The binder, a nanobody, covers a mixed surface on a DUF7574 domain-containing protein, possibly a single domain of it. The patch takes in loops near the N-terminus, neighbouring strands, a short helix and the C-terminal end of the chain. All structures and outcomes here come from a predictive model's assessment of the interface, and none is measured.

Target: MAAFTKYDHSTGSYKAVPGTEDFIEVDVADTGGYSWSAFGVYFSPSARRYFWLSDSGCSCYSYGEYVASIEDFENGSREDALRAAKAEVTVPTKEDRWGDYFTQDQRDRILAAIRNFDEAAAAKEATK

Starting binder: EVQLVESGGGLVQAGGSLRLSCVASGITIDNKPLAWYRQPPGNERDWVATIIGTLTVYADSVKGRFTVSRDNAKNTLYLQMNSLEPEDTATYYCWDYANDIWGQGTLVTVSS

Modelled complex:
């Protein structure tokens, strides 16, 4: 069981984002670097749906820093999550390789992770 | 101490309606993953519906007939069940995922 957590500067600790208490990470693609982009996909066994978040920033901000609740995530079916990942985790051509970028390996990995995620196993574990 | 207490079950004719309530105590239910499950006689618990924040999701077998909702002022989860069928006969439970707490259940019997 893993929630989506973020650093809470007011308490100096990581706190679970409300509504994400049952999130299971499917995969996260993260360019890293000073001008980072990231795309994370999660599955909620209790909602039986995928949730995802695309975010970007500079070294001053963390992935999901402004997320307040589960309602800040996009959500849908496996097919919806695949569509979103295909749209957001793009690999630039040689001409577009300026700054930080996703790699083909990251794109292939996250698409495979979404396709192969075992929803039934996750749902069964949630009710144990 | 966190507790969930279901009520509103009973005997109803096919085609009828019931509203179940699940009152939470010891915790505020807003934004939390809360679900309805049901256990037909002699069978495993089956998922019925979930509410997280404003998101509601339903099992295919109840979609269009059941509506889950939440009243934060009353700290209560509801399940409105319409167009009831005999196969809806079961003990209905509410579940708080975050605390892994189940209610005691309320029996719904749908006669033909």
């Amino acid at each position: 069981m893993a929630a989506f957590t973020k650093y809470d500067h007011s308490t100096g600790s990581y706190k679970a984002v409300p509504g994400t208490e049952d999130f299971i990470e499917v995969d996260v693609a993260d360019t890293g670097g000073y001008s980072w982009s990231a795309f994370g996909v999660y599955f909620s066994p209790s909602a039986r749906r995928y949730f995802w978040l695309s975010d970007s920033g500079c070294s001053c901000y963390s992935y999901g820093e402004y997320v307040a609740s589960i309602e800040d995530f996009e959500n849908g079916s496996r097919e919806d999550a695949l569509r979103a990942a295909k749209a957001e985790v793009t690999v630039p051509t040689k001409e577009d390789r300026w700054g930080d970028y996703f790699t083909q390996d990251q794109r292939d990995r996250i698409l495979a992770a979404i396709r192969n995620f075992d929803e039934a196993a996750a749902a069964k574990e949630a009710t144990k | 101490e966190v507790q969930l207490v279901e009520s509103g079950g009973g005997l109803v004719q096919a085609g009828g309606s019931l509203r179940l309530s699940c009152v939470a105590s010891g915790i505020t239910i807003d934004n939390k993953p809360l679900a309805w499950y049901r256990q037909p006689p002699g069978n495993e618990r089956d998922w019925v519906a979930t509410i997280i924040g404003t998101l509601t999701v339903y099992a295919d077998s109840v979609k269009g007939r059941f509506t889950v909702s939440r009243d934060n002022a009353k700290n209560t989860l509801y399940l409105q069940m319409n167009s009831l069928e005999p196969e809806d006969t079961a003990t209905y439970y509410c579940w708080d995922y975050a605390n892994d707490i189940w209610g005691q259940g309320t029996l719904v019997t749908v006669s033909s």

Numbering is sequential along each chain, with no antibody scheme applied. At the start, the binder's CDR1 lies by target Gly19, and CDR2 spans the Ser46 to Phe51 stretch, Ile70 and Glu71. CDR3 reaches the target's Glu21, Asp22 and both termini.

## Candidate 1: position 33

P33S in the binder's CDR1 weakens predicted binding to the target. Pro33 rests against target Gly19, and with serine the model cannot place the binder reliably. Glycine leaves its backbone open to close approach, and proline's compact, rigid ring probably covers it better than a small polar side chain.

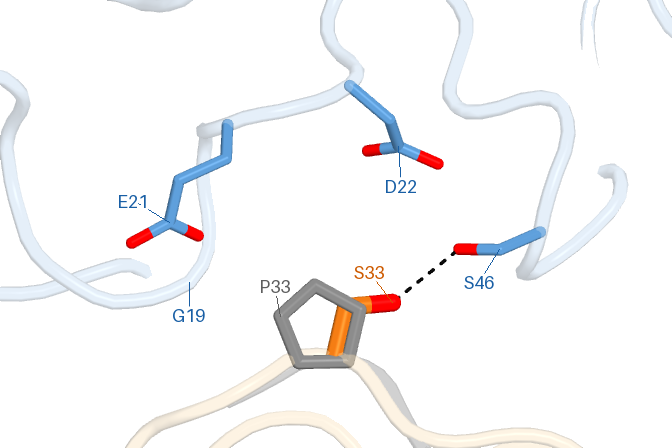
P33S near target Gly19, Glu21, Asp22 and Ser46, with the old side chain gray, the new one orange and target residues blue. Throughout, dashed lines are the polar contacts of just the one model drawn; some don't hold up in repeat predictions, and the text doesn't count them.

## Candidate 2: positions 31, 50 and 53

Tried N31L/T50L/G53R; binding to the target drops sharply, per model. No dependable complex emerges. Binder Asn31 and Gly53 only graze the target, whereas Thr50 lies against target Ser46 and Ala47 and hydrogen-bonds to the Ser46 backbone. Leucine cannot make that side-chain bond, which is a plausible cost, but the blame cannot be assigned to one edit.

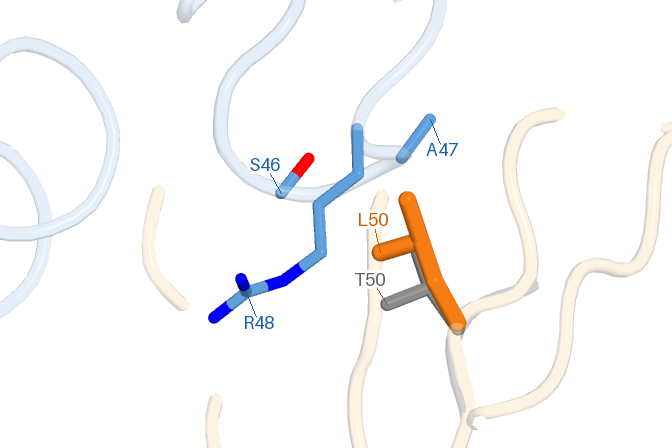
T50L, laid onto the earlier design's pose, with target Ser46, Ala47 and Arg48.

## Candidate 3: position 100

In the D100N variant, the predicted bond with the target is stronger than in the running best. This CDR3 residue only brushes target Lys128, before and after. The edit removes a negative charge at almost constant size, but the contacts do not explain the gain. D100N is carried forward.

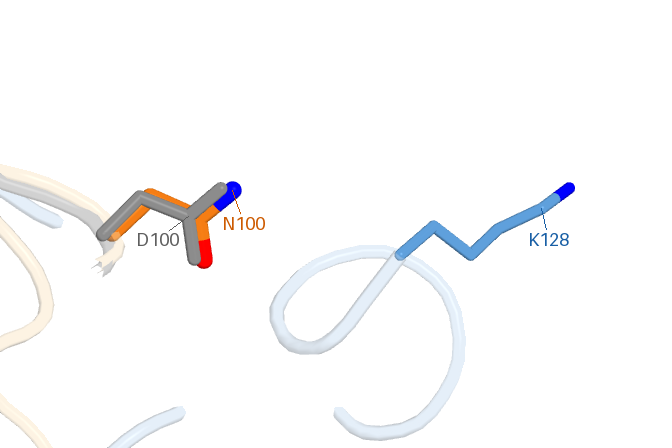
D100N beside target Lys128.

## Candidate 4: position 54

For T54K, the model expects binding to hold. Thr54 in CDR2 sits against target Glu71 and hydrogen-bonds to it through both backbone and side chain. Lysine keeps only the backbone bond and forms no salt bridge, despite the opposite charges. The threonine side chain therefore seems dispensable, although the running best keeps it.

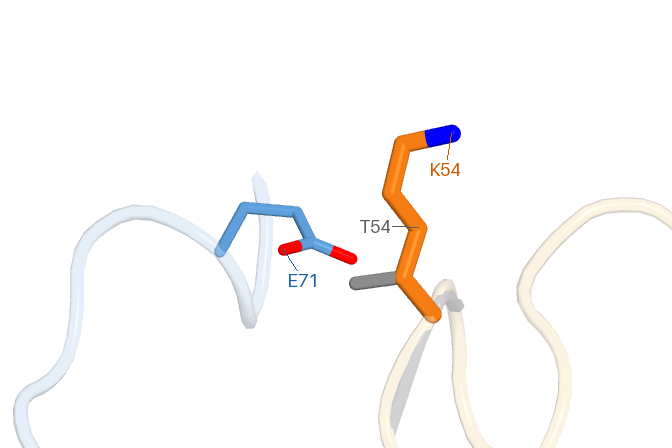
T54K beside target Glu71.

## Candidate 5: position 33

P33H in the binder greatly weakens predicted binding to the target. Proline's contact with target Gly19 gives way to an uncertain placement. With both small serine and larger histidine faring worse, proline's particular shape or its restraint on the loop may be what counts.

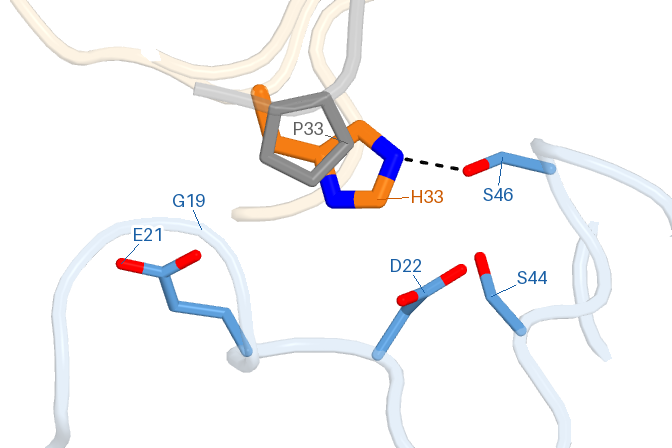
P33H near target Gly19, Glu21, Asp22, Ser44 and Ser46.

## Candidate 6: positions 31, 33 and 54

Tried N31Q/P33Y/T54K; binding to the target falls steeply, per model. No binding arrangement is well supported. Binder Asn31 is marginal, just reaching target Pro18 and Gly19, and T54K alone makes little difference. Suspicion falls on tyrosine displacing Pro33 from Gly19, though this candidate does not isolate it.

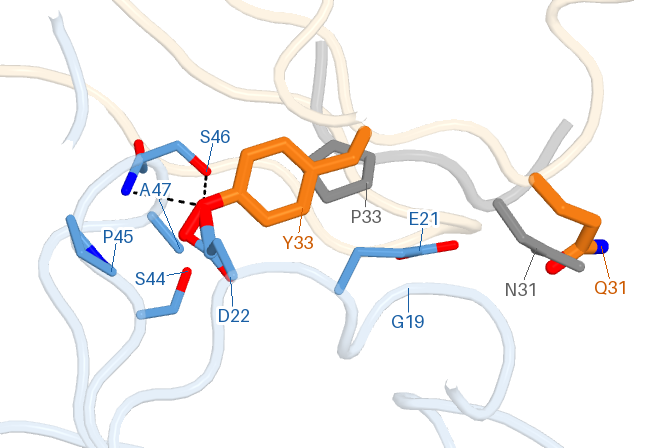
P33Y and N31Q near target Gly19, Glu21, Asp22 and Ser44 through Ala47.

## Candidate 7: position 53

In the G53P variant, the modelled bond with the target is much weaker than in the running best. Binder Gly53 scarcely meets target Glu71, yet with proline the model finds no convincing complex. Glycine permits backbone angles that proline forbids, so the edit may distort the CDR2 turn that presents the neighbouring residues.

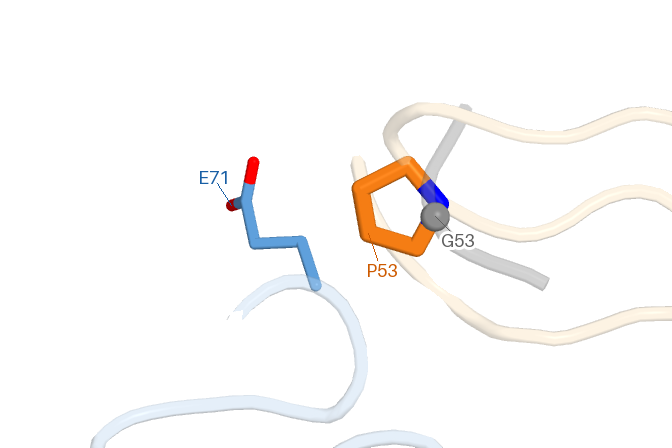
G53P beside target Glu71.

## Candidate 8: position 97

For Y97N, the model expects binding to fall a long way. Tyr97 in CDR3 lies across target Glu21, Asp22 and Ala126, and asparagine leaves the binder without a clear position. The lost ring surface may contribute, but so may an unsuitable polar group in its place.

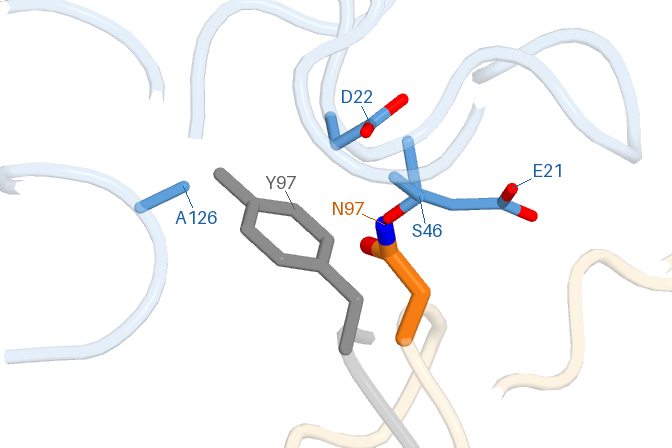
Y97N near target Glu21, Asp22, Ser46 and Ala126.

## Candidate 9: position 52

I52Y in the binder's CDR2 severely weakens predicted binding to the target. Ile52 nestles among target Gly19, Ala47 and Ile70, a largely nonpolar spot suited to an aliphatic side chain. The tyrosine variant cannot be docked with any certainty, probably because the ring is too long for that space.

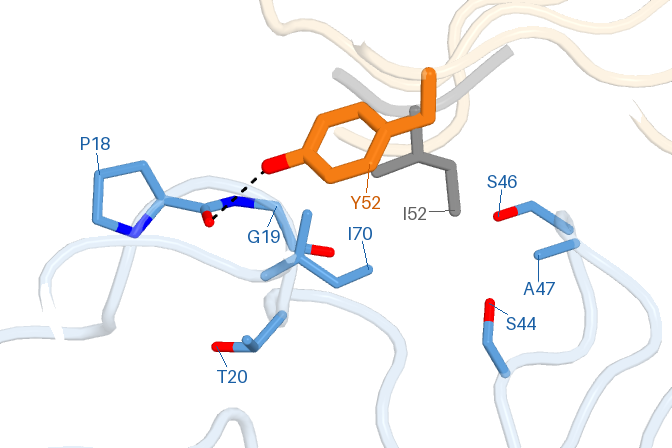
I52Y near target Pro18, Gly19, Thr20, Ser44, Ser46, Ala47 and Ile70.

## Candidate 10: position 100

Tried N100I; binding to the target holds steady, per model. Like asparagine, isoleucine only skims target Lys128. Elsewhere, binder Pro33 gains contact with target Glu21, and binder Tyr97 with target Ser46. In exchange, CDR2 loses the Thr50 contact with Ala47, the Leu55 contact with Arg49 and the Thr54 backbone bond to Glu71. These shifts appear to cancel, and Asn100 stays.

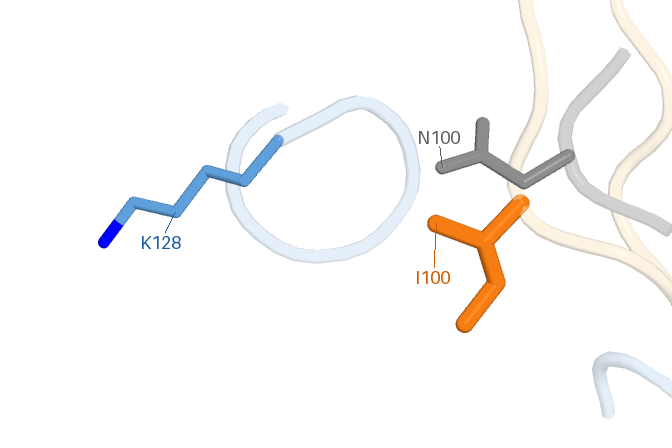
N100I beside target Lys128.

## Candidate 11: position 98

In the A98K variant, the computed bond with the target is weaker than in the running best. Ala98 in CDR3 sits against target Glu21. Lysine could in principle pair with that acid, but the complex becomes poorly defined. The spot may have room for a methyl group and little more.

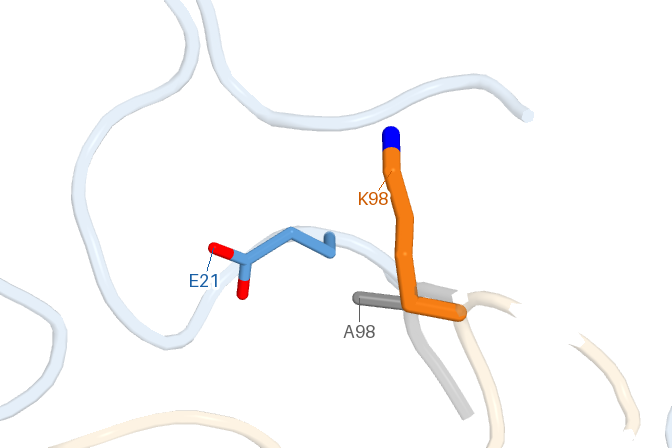
A98K beside target Glu21.

## Candidate 12: position 57

For V57F, the model expects binding to rise substantially. Val57 in CDR2 contacts target Ala47 and Arg49. Phenylalanine keeps both and extends to target Phe51 and Asn75. Binder Leu55 trades Arg49 for Ile70 and Glu71, and framework Trp47 gains a hydrogen bond to the target's Ser46 backbone.

The ring likely fills space that valine leaves open, where arginine's long side chain and another aromatic ring make good partners. V57F joins D100N in the running best.

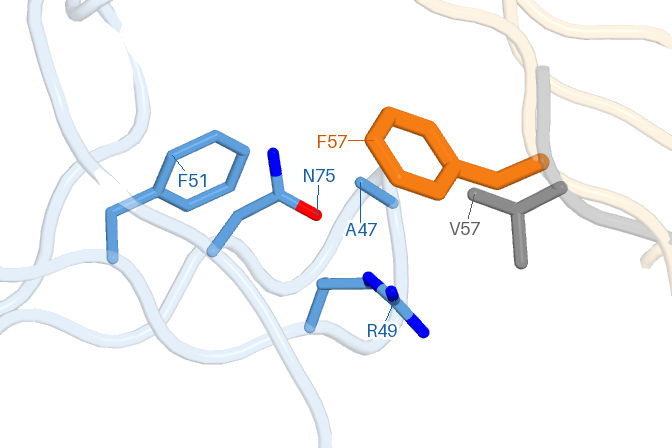
V57F near target Ala47, Arg49, Phe51 and Asn75.

## Candidate 13: positions 55, 57 and 100

L55V/F57I/N100D in the binder heavily weakens predicted binding to the target. The model settles on no trustworthy arrangement. The edits shorten binder Leu55, which meets target Phe51, Ile70 and Glu71, and remove the ring at 57. They also restore the charge at 100, where asparagine now hydrogen-bonds to the target's Lys128 backbone. Any of these could contribute.

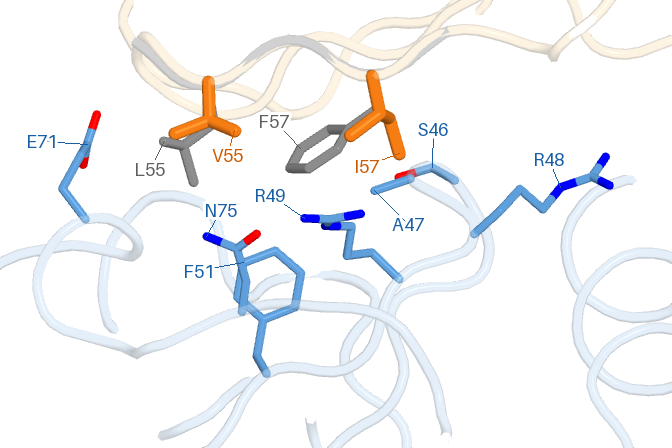
F57I and L55V, laid onto the earlier design's pose, with target Ser46 through Arg49, Phe51, Glu71 and Asn75.

## Candidate 14: position 57

Tried F57I; binding to the target drops markedly, per model. This edit alone leaves the placement unresolved, so it could account for the previous result. Isoleucine is hydrophobic, but it branches close to the backbone and probably cannot span target Ala47, Arg49, Phe51 and Asn75 as the flat ring does.

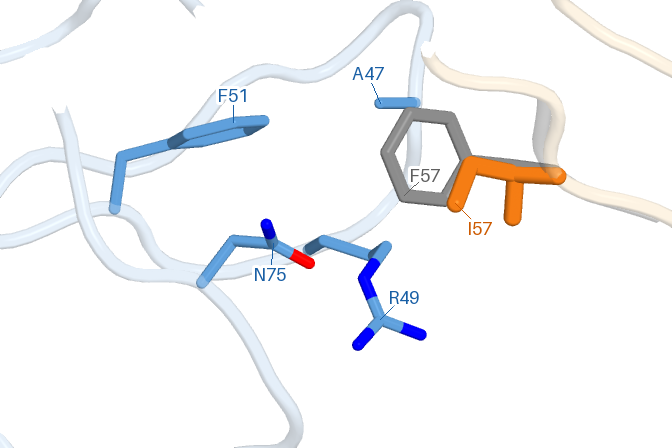
F57I near target Ala47, Arg49, Phe51 and Asn75.

## Candidate 15: position 97

In the Y97R variant, the predicted bond with the target is far weaker than in the running best. Arginine keeps tyrosine's contacts with target Met1, Asp22 and Ala126, and exchanges Glu21 for Ser46. It forms no salt bridge with either acid. Confining a charge without a partner may be costly, although the modest change in contacts hardly explains so large a drop.

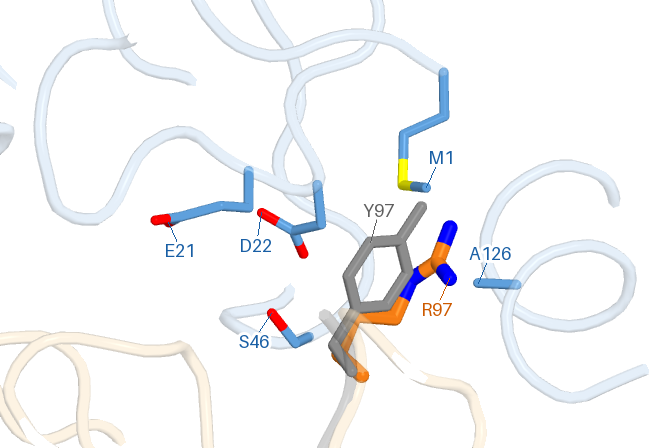
Y97R near target Met1, Glu21, Asp22, Ser46 and Ala126.

## Candidate 16: positions 54, 95 and 97

For T54K/W95H/Y97G, the model expects binding to rise. Binder Lys54 keeps the backbone bond to target Glu71 and leans on that residue, without threonine's side-chain bond. His95 only grazes target Ala126 and Thr127, which tryptophan covered, and Gly97 makes just faint contact with Met1, Asp22 and Ser46. Binder Pro33 now reaches target Asp22, while target Thr127 loses binder Tyr37 and gains Asn100.

Removing bulk from CDR3 may let the binder settle differently, but no single edit can take the credit. Tyrosine at 97 is evidently dispensable in this combination, so the asparagine and arginine results may reflect what those side chains introduce. All three edits are carried forward.

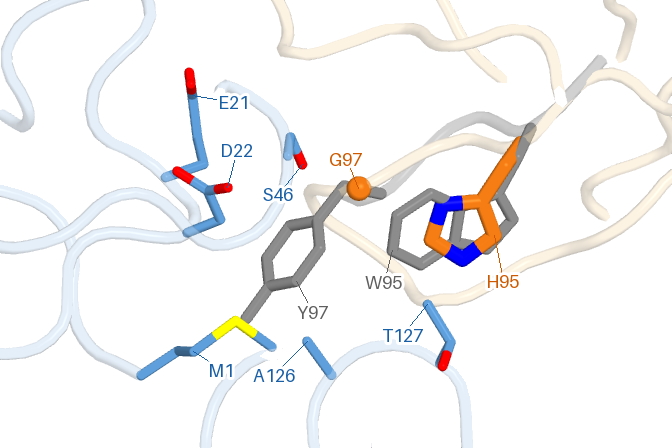
Y97G and W95H near target Met1, Glu21, Asp22, Ser46, Ala126 and Thr127.

## Candidate 17: position 57

F57L in the binder weakens predicted binding to the target. Leucine retains target Ala47 and Arg49 but falls short of Phe51. Binder Leu55 also loses target Ile70 and Glu71, while binder Ile52 picks up Ala47. As with valine and isoleucine, an aliphatic side chain seems a poorer fit than the ring, which may also help seat Leu55.

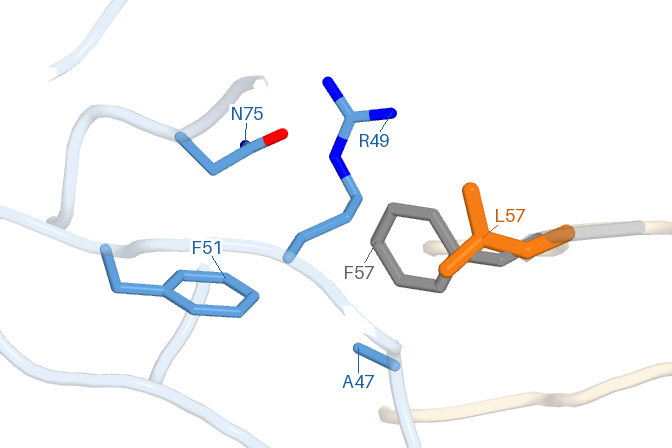
F57L near target Ala47, Arg49, Phe51 and Asn75.

## Candidate 18: position 100

Tried N100L; binding to the target stays about level, per model. Leucine gives up asparagine's contact with target Thr127 and its bond to the Lys128 backbone, and lies against Met1 and Ala126 instead. Binder Tyr37 regains Thr127, while binder His95 and Trp102 hydrogen-bond to the backbones of Ala126 and Lys128, respectively. The target's C-terminal end seems able to settle in more than one way. Asn100 is retained.

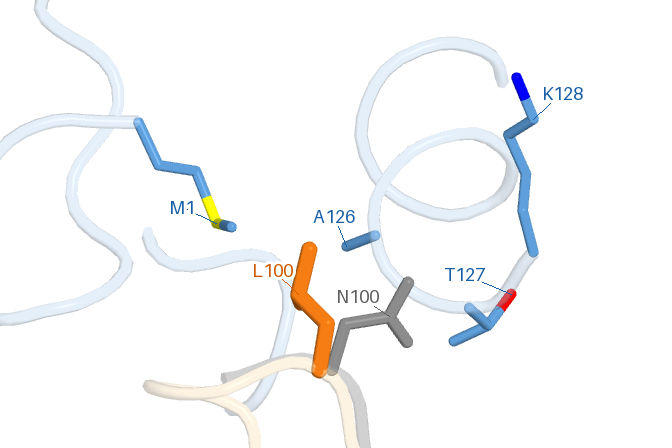
N100L near target Met1, Ala126, Thr127 and Lys128.

## The resulting design

Candidate 16 is the overall best, carrying T54K/V57F/W95H/Y97G/D100N. Its predicted binding is far better than that of the starting binder, and the model is confident about its interface.

Final binder: EVQLVESGGGLVQAGGSLRLSCVASGITIDNKPLAWYRQPPGNERDWVATIIGKLTFYADSVKGRFTVSRDNAKNTLYLQMNSLEPEDTATYYCHDGANNIWGQGTLVTVSS

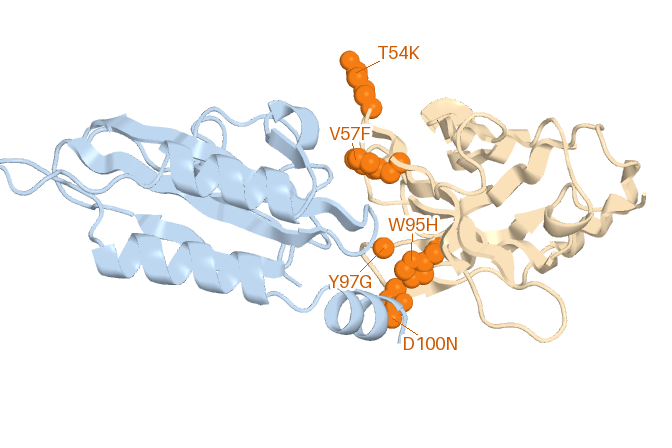
The whole final complex, with the target pale blue, the binder pale orange and side chains that differ from the start as orange spheres.

## What this target wants

The predictions favor an interface carried mainly by CDR2. The clearest preference is for an aromatic ring at binder position 57, against target Ala47, Arg49 and Phe51, where phenylalanine beats valine, isoleucine and leucine. Nonpolar Ile52 and Leu55 flank target Ile70, and Gly53 probably shapes the turn. Thr50 bonds to the target's Ser46 backbone, although neither Thr50 nor Leu55 is tested alone. Position 54 holds target Glu71 through its backbone and accepts threonine or lysine. Framework Trp47 and Trp102, both unedited, add contacts with target Arg48 and Thr127.

Over the target loop from Gly19 to Asp22, the model favors compact residues, namely Pro33 and Ala98. It also accepts histidine at 95 and glycine at 97, seen only together and with Lys54. Position 100, by the target's C-terminus, does best uncharged, with asparagine, isoleucine and leucine performing similarly.

The predictions argue against replacing Pro33, putting a bulky ring at 52 or proline at 53, and using asparagine or arginine at 97. They also discourage adding positive charge merely because a target acid is close, since single edits of that kind at 54, 97 and 98 bring no predicted gain.